Antibody Fv design against a Rhodococcus DUF3263 domain-containing protein

Target sequence: MDSYEEALLDFALRWSGYGGGEDFIFTEFGIPPTTFYQRVLDLVEKRFATLLDTPTREHLRRHCVAKLDCPPMMA

Starting Fv: VH: EVQLVESGGGLVQPGRSLKLSCLASGSSLSIYWMKWIRQAPGKGLEWVASISRAGGYTYYADTVKGRFTISRDNARNTLYLQMTSLRSEDTALYYCAAESPWSPYNSLSFWGPGTVVTVSS VL: EIVLTQSPTTMAASPGEKVTLNCLASSSVKYMTWYQQKSGASPKLWIYGTSNLASGVPNRFSGSGSGTSYSLAISSMEAEDVATYYCLHDSSRTPSTFGAGTKLELK

Structure prediction before any mutation:
Amino acid sequence: MDSYEEALLDFALRWSGYGGGEDFIFTEFGIPPTTFYQRVLDLVEKRFATLLDTPTREHLRRHCVAKLDCPPMMA
Amino acid sequence: EVQLVESGGGLVQPGRSLKLSCLASGSSLSIYWMKWIRQAPGKGLEWVASISRAGGYTYYADTVKGRFTISRDNARNTLYLQMTSLRSEDTALYYCAAESPWSPYNSLSFWGPGTVVTVSS
Amino acid sequence: EIVLTQSPTTMAASPGEKVTLNCLASSSVKYMTWYQQKSGASPKLWIYGTSNLASGVPNRFSGSGSGTSYSLAISSMEAEDVATYYCLHDSSRTPSTFGAGTKLELK
Repeated sequence: MDSYEEALLDFALRWSGYGGGEDFIFTEFGIPPTTFYQRVLDLVEKRFATLLDTPTREHLRRHCVAKLDCPPMMA
Repeated sequence: EVQLVESGGGLVQPGRSLKLSCLASGSSLSIYWMKWIRQAPGKGLEWVASISRAGGYTYYADTVKGRFTISRDNARNTLYLQMTSLRSEDTALYYCAAESPWSPYNSLSFWGPGTVVTVSS
Repeated sequence: EIVLTQSPTTMAASPGEKVTLNCLASSSVKYMTWYQQKSGASPKLWIYGTSNLASGVPNRFSGSGSGTSYSLAISSMEAEDVATYYCLHDSSRTPSTFGAGTKLELK
């Protein structure tokens, strides 16, 4: 896992219990929230996120799926 | 909950090197951002270095840049601080501390008891 | 780079008195974190995200502030509150910086 992928997972983990942090995603990563959640979802589903236990990966997967099913409003 | 125990401190002469270790138990180190914090006798807390969960990001206080290297071995559940070119102002109690992994508020929730480094001629 | 200035450097309070400790940041920050350290012990997380009490912190403690000005308050001083209190702001994009601490003593 490279440092960019680590940063994506770190942000998602920190914010998942606090509404997801959508307002800061573009400032932090230069990408839209939908792209961010898709990339995090790809990481947890492709097993690149090996630093997380199974309950934590499943929590993060559900969080990303929920955000992609109801995309954050673009500012 | 993670428990942290530092080791490797001691009395060394100026200009020498020392490597500190911080062993984690009760939880995998890999989920934590880790920091070294030091406290000189009778003084306040001073941040020394930080390292991300997988080690992709490292940050250093200006006072230690180029002399200290933070690293981690997640397979051994251990954090390290390699200190070189030690100076008398590096004399302190060195804590390792773990940042809560689930909060956007950076907060050091878990601390070890510290290991003493004394740099004296 | 953010410099945190804590005031007062030392404060003494009698049991039951209200205590307010201040932390001034050199530039605006989004939140403040506070640590309690008793003599001979490791620091403990006390208040995070400006106003959230860490686990086990008595309800007589509170945190407040915004922008550059933050405070930790004790509504009624107790002997067990004798400690040094440090403020800290940390973010993924700036180096961590502790204030110099406020030593709270019993009068």

The site on the Rhodococcus DUF3263 domain-containing protein centred on an N-terminal helix presenting acidic E6 and D10, hydrophobic L13 and basic R14. Around it lay M1, Y18, E28, L51, L52 and T56. Target residues carry no prefix, while H: and L: mark the antibody's heavy and light chains, each numbered sequentially. All structures and outcomes here reflect how a structure prediction model saw the interface, and none was measured in a lab. Each variant was compared with its parent, the best design up to that point.

The first variant combined H:R53K in CDR-H2 with L:R93I in CDR-L3. H:R53 had formed a salt bridge with D10, rested against L13 and L51, and hydrogen-bonded to E6 through its backbone, though it lay near the like charge of R14. L:R93 had paired with E28. The combination was predicted to be severely damaging, and no reliable binding arrangement emerged. Isoleucine cannot form a salt bridge and lysine lacks arginine's broad guanidinium group, so either mutation could have been responsible.

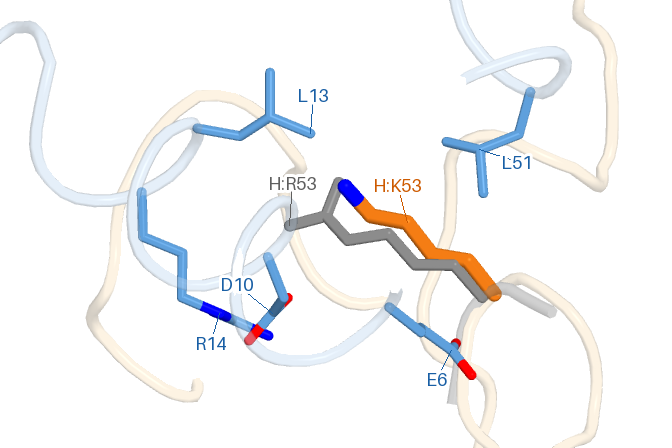
H:R53K overlaid on the parent's pose near E6, D10, L13, R14 and L51, with the old side chain gray, the new one orange and target residues blue. Dashes in these pictures mark polar contacts in a single prediction; the text counts only contacts that most of the models share.

H:E99P and H:Y105R were made together in CDR-H3, where the glutamate had formed a salt bridge with R14 and the tyrosine had grazed Y18. This variant came out far behind in the prediction and could not be placed with confidence. Removing an acid and adding a base near R14 was plausibly unfavorable, and proline may also have distorted the loop.

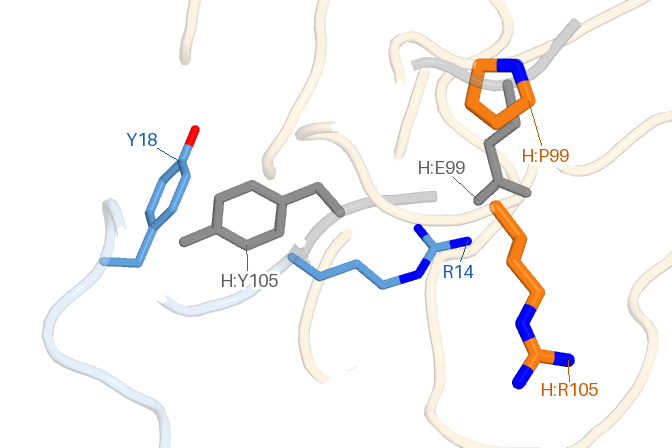
H:E99P and H:Y105R overlaid on the parent's pose, with R14 and Y18.

H:S103G removed the side chain from a CDR-H3 residue whose backbone had hydrogen-bonded to R14. The result was a large predicted loss, with the pose left uncertain. Glycine can make the same backbone bond, so the cost may have come from a more flexible loop.

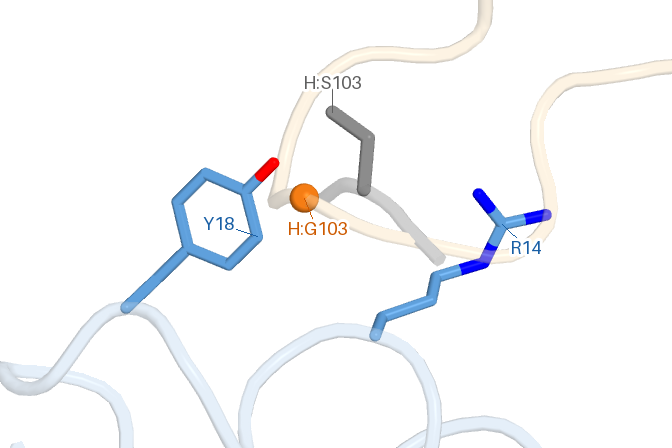
H:S103G beside target residues R14 and Y18.

Two arginines were introduced by H:G56R and L:S92R. The CDR-H2 glycine had bonded to E6 through its backbone, while the CDR-L3 serine had no consistent target contact. The pair was predicted to impair binding greatly and gave no dependable complex. A long side chain may have crowded the turn around E6, although the light-chain mutation could also have contributed.

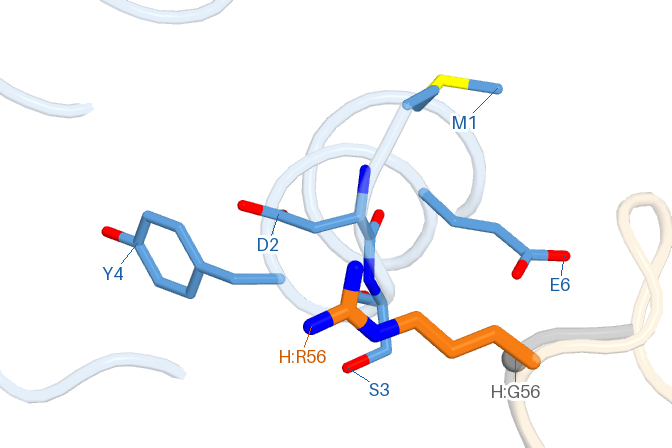
H:G56R overlaid on the parent's pose, with M1, D2, S3, Y4 and E6.

H:Y57R replaced a CDR-H2 tyrosine that had lain against S3 and A7 and hydrogen-bonded to the S3 backbone. The variant was expected to be a weaker binder, and its contacts could not be assigned reliably. A flat ring probably covered these small helix residues better than a flexible, charged chain.

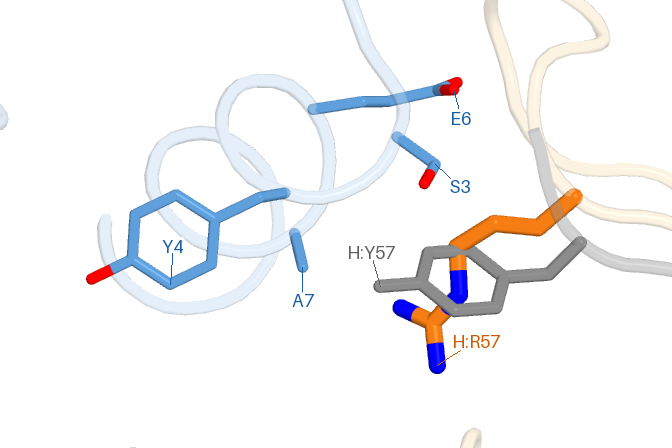
H:Y57R with target residues S3, Y4, E6 and A7.

The next variant paired H:W33R with L:S92G. The CDR-H1 tryptophan had both pressed against D10 and hydrogen-bonded to it, whereas the serine had no steady partner. A large predicted loss followed, without a well-defined pose. Arginine might seem a natural match for D10, but the rigid indole may have mattered more than charge. The accompanying glycine left that interpretation open.

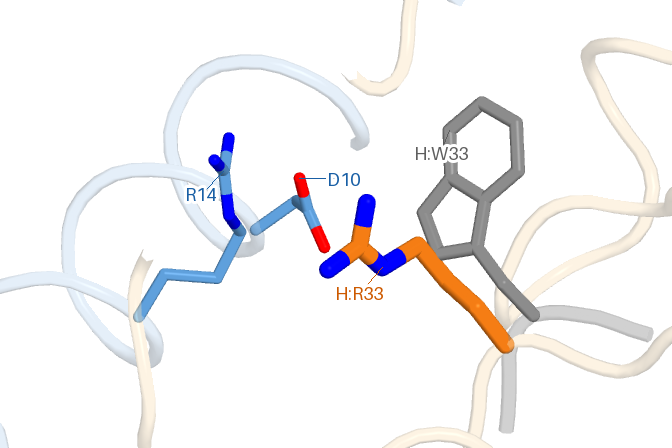
H:W33R next to target residues D10 and R14.

H:G56S added a small polar side chain to the glycine whose backbone had bonded to E6. This mutation was predicted to improve binding, and the variant became the parent. Serine kept the backbone bond, added its own hydrogen bond to E6, and nestled against S3 and E6. Its hydroxyl was apparently compact enough to fit the turn while helping to satisfy the carboxylate.

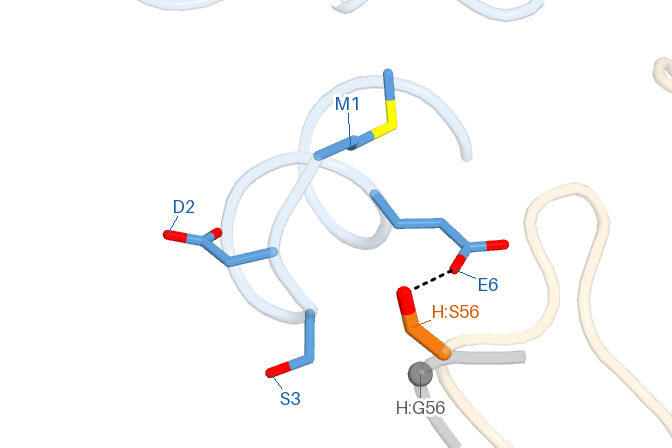
H:G56S with target residues M1, D2, S3 and E6.

H:W33Y and H:A54Y altered the tryptophan on D10 and a CDR-H2 alanine that had touched E6 and bonded to it through the backbone. Together they came out behind in the prediction. H:Y54 kept the E6 contacts and reached M1, L51 and L52, and H:Y57 gained contact with E6, but H:Y33 left D10 and only brushed R14. H:R53 also lost its packing against D10, while H:S30 and H:Y57 lost hydrogen bonds to the backbones of L51 and S3, respectively. The added hydrophobic contact seemingly failed to repay these disruptions.

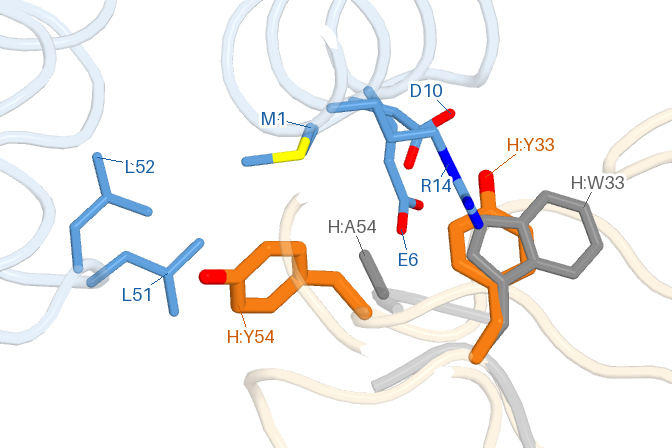
H:W33Y and H:A54Y among M1, E6, D10, R14, L51 and L52.

H:S30F in CDR-H1 was combined with H:W102L in CDR-H3. In the parent, the serine had hydrogen-bonded to the L51 backbone and the tryptophan had rested on L13 and T56. The pair was predicted to be advantageous, and both were carried forward. H:F30 settled against M1, L9, L51 and L52, while H:L102 retained L13. Elsewhere, H:Y57 gained packing against E6 as H:S56 lost it, and a hydrogen bond from L:S92 to R14 disappeared. Covering the hydrophobic cluster with phenylalanine was a plausible source of the gain, but neither mutation was tested alone.

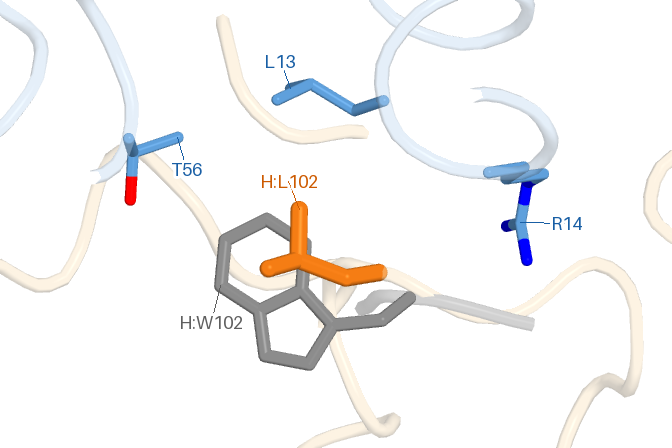
H:W102L with target residues L13, R14 and T56.

H:L102P then replaced the leucine lying against L13. It was predicted to be highly damaging, leaving no trustworthy pose. Since tryptophan and leucine had both been accommodated here, proline's short reach or constrained backbone was the likely problem.

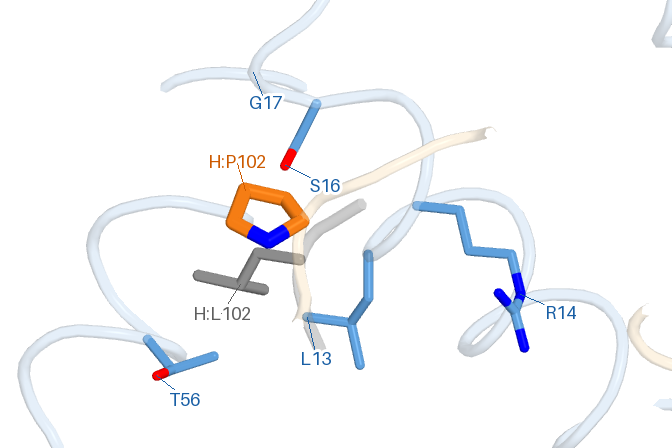
H:L102P near target residues L13, R14, S16, G17 and T56.

In CDR-H2, H:S52N exchanged a serine that had hydrogen-bonded to E6 for a larger polar residue. The variant fell far behind in the prediction, and its position on the target was unresolved. Asparagine can also donate hydrogen bonds, which suggested that this spot depended on the length and geometry of serine.

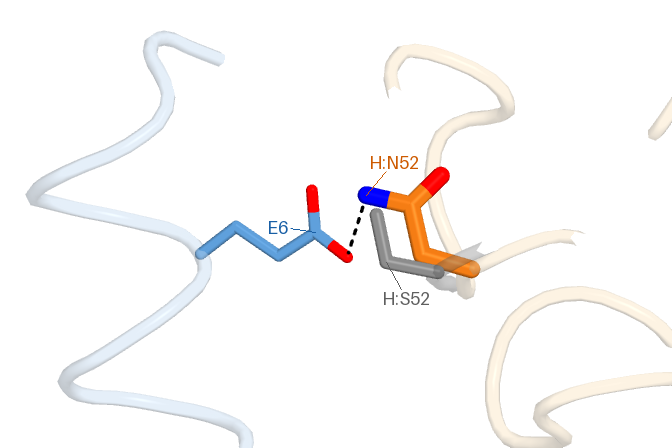
H:S52N beside target residue E6.

H:S103G was tried again on the updated parent, where the serine's backbone still bonded to R14. It was expected to be a much weaker binder. This time the modelled glycine made a backbone-to-backbone hydrogen bond with R14, H:S28 gained a bond to the L51 backbone, and H:W33 lost its packing against D10. These modest shifts did not explain so large a loss, though greater loop flexibility remained a possible cause.

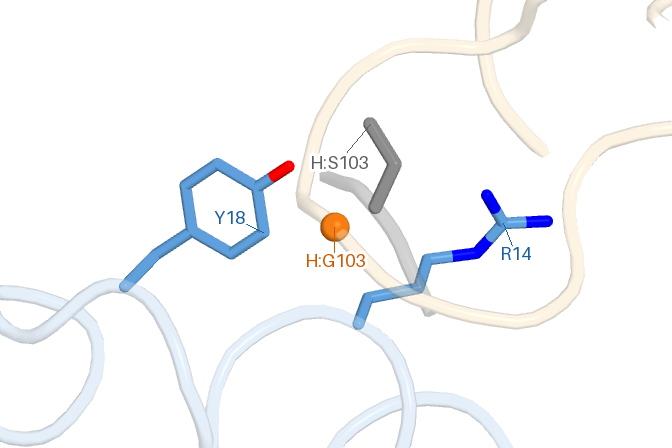
H:S103G with target residues R14 and Y18.

H:P104S changed the neighboring CDR-H3 proline, which had sat against W15 and Y18. The mutation was predicted to impair binding severely, and no convincing complex formed. Proline fits well against aromatic rings and restricts the backbone, and serine probably gave up both benefits.

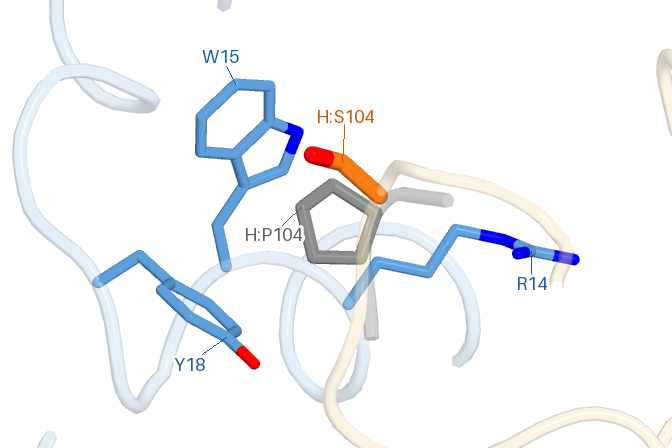
H:P104S with target residues R14, W15 and Y18.

H:W33A was paired with H:S52N, altering hydrogen-bond partners of D10 and E6, respectively. The predicted loss was large, with no settled pose to inspect. Alanine could not replace the indole's hydrogen bond, but H:S52N alone had already caused a large predicted loss, so the cost of removing tryptophan could not be separated.

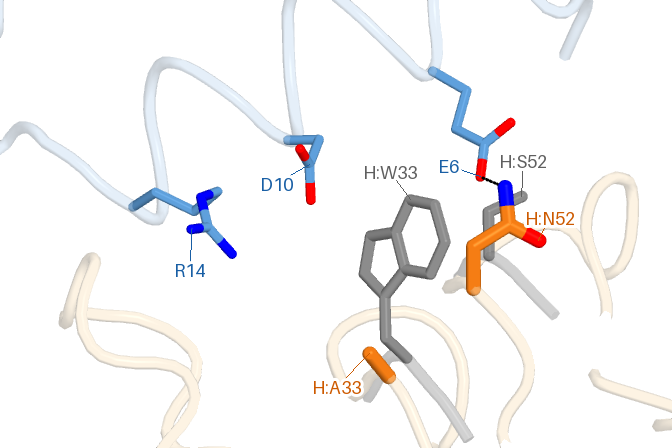
H:W33A and H:S52N near target residues E6, D10 and R14.

H:I31M substituted a CDR-H1 isoleucine that had made only glancing contact with L52. The variant came out ahead in the prediction and became the parent. Methionine lightly touched both L52 and T56, while H:Y57 lost its packing against E6. A longer, unbranched chain may have suited the rim of the site, but such faint contacts did not clearly account for the gain.

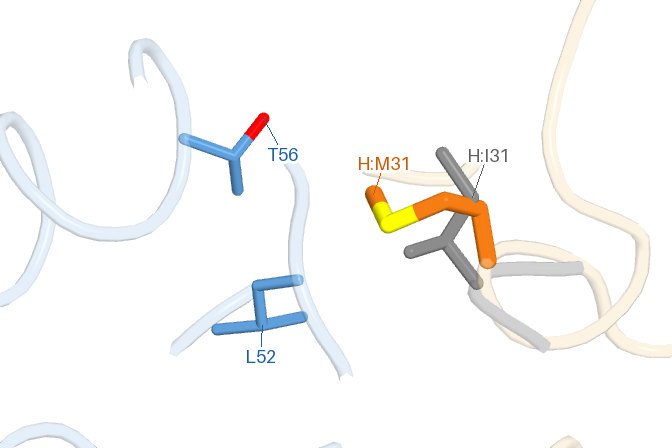
H:I31M beside target residues L52 and T56.

H:S56K and H:P104I were introduced together. The serine had touched S3 and bonded to E6 through both backbone and side chain, and the proline had lain against W15 and Y18. The combination was predicted to be very damaging and yielded no reliable placement. Lysine may have been too long for the turn, as suspected for arginine, and isoleucine lacked proline's ring. Either could have driven the loss.

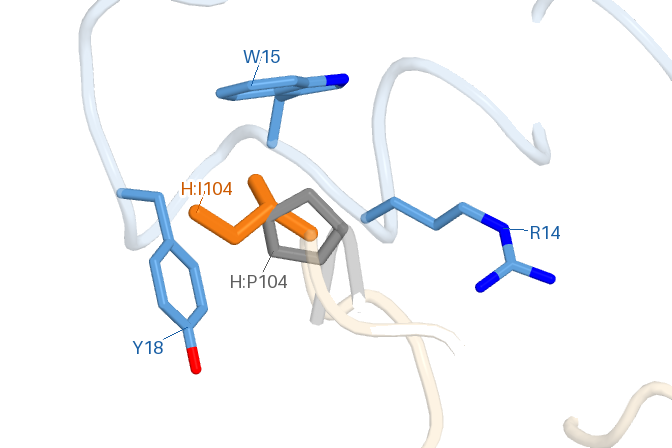
H:P104I overlaid on the parent's pose, with R14, W15 and Y18.

H:S103I put a branched hydrophobic residue in place of the serine, which in this parent had contacted Y18 as well as bonding to R14 through its backbone. The variant was expected to be a weaker binder. Isoleucine kept the Y18 contact but lost the R14 bond, while H:S56 regained packing against E6. Its bulk may have shifted the loop backbone out of position.

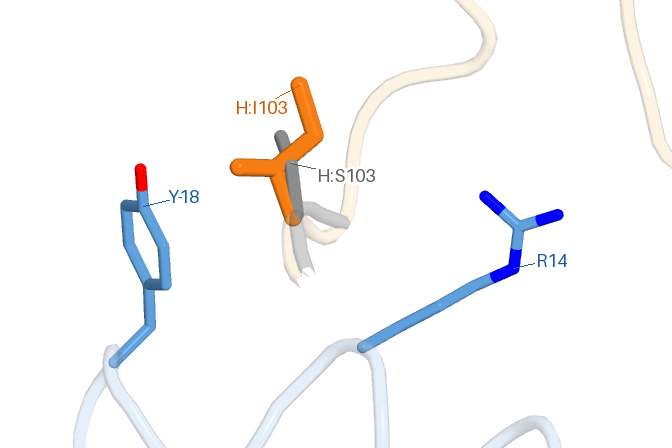
H:S103I next to target residues R14 and Y18.

The best design overall carried H:S30F, H:I31M, H:G56S and H:W102L. It came out far ahead of the starting Fv in the prediction, with a confidently modelled interface.

Final Fv: VH: EVQLVESGGGLVQPGRSLKLSCLASGSSLFMYWMKWIRQAPGKGLEWVASISRAGSYTYYADTVKGRFTISRDNARNTLYLQMTSLRSEDTALYYCAAESPLSPYNSLSFWGPGTVVTVSS VL: EIVLTQSPTTMAASPGEKVTLNCLASSSVKYMTWYQQKSGASPKLWIYGTSNLASGVPNRFSGSGSGTSYSLAISSMEAEDVATYYCLHDSSRTPSTFGAGTKLELK

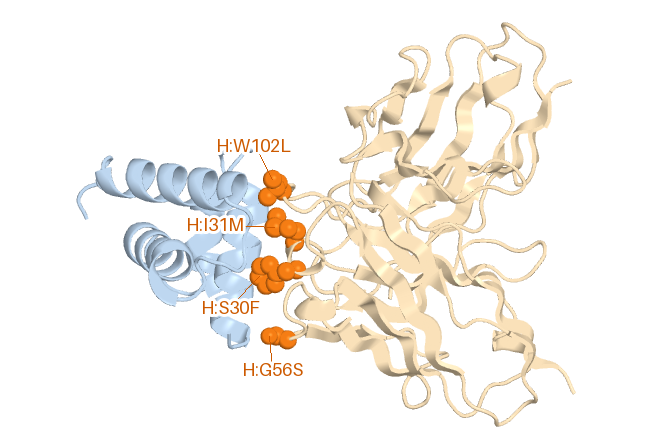
The final complex, with the target pale blue, the binder pale orange and the side chains that differ from the start as orange spheres.

Taken together, the predictions favored closely fitted polar contacts along the target helix. Around E6 they preferred serines at H:52 and H:56, supported by backbone bonds from CDR-H2, with tyrosine at H:57 covering S3. D10 was held by H:W33 and H:R53, R14 by H:E99 and the backbone of H:S103, and E28 by L:R93. The tryptophan and the charged residues were only mutated in pairs, so their individual importance was less certain.

Beside this polar core, the predictions favored hydrophobic side chains: proline at H:104 against W15 and Y18, methionine at H:31 on the rim, and the combination of phenylalanine at H:30 over M1, L9, L51 and L52 with leucine at H:102 on L13. They disfavored asparagine at H:52, proline at H:102, glycine or isoleucine at H:103, and removal of the proline at H:104. Every variant that introduced arginine or lysine also fell behind, despite the acidic residues at the site, so the predictions favored short hydrogen-bond donors around E6 and a preserved CDR-H3 shape over added positive charge.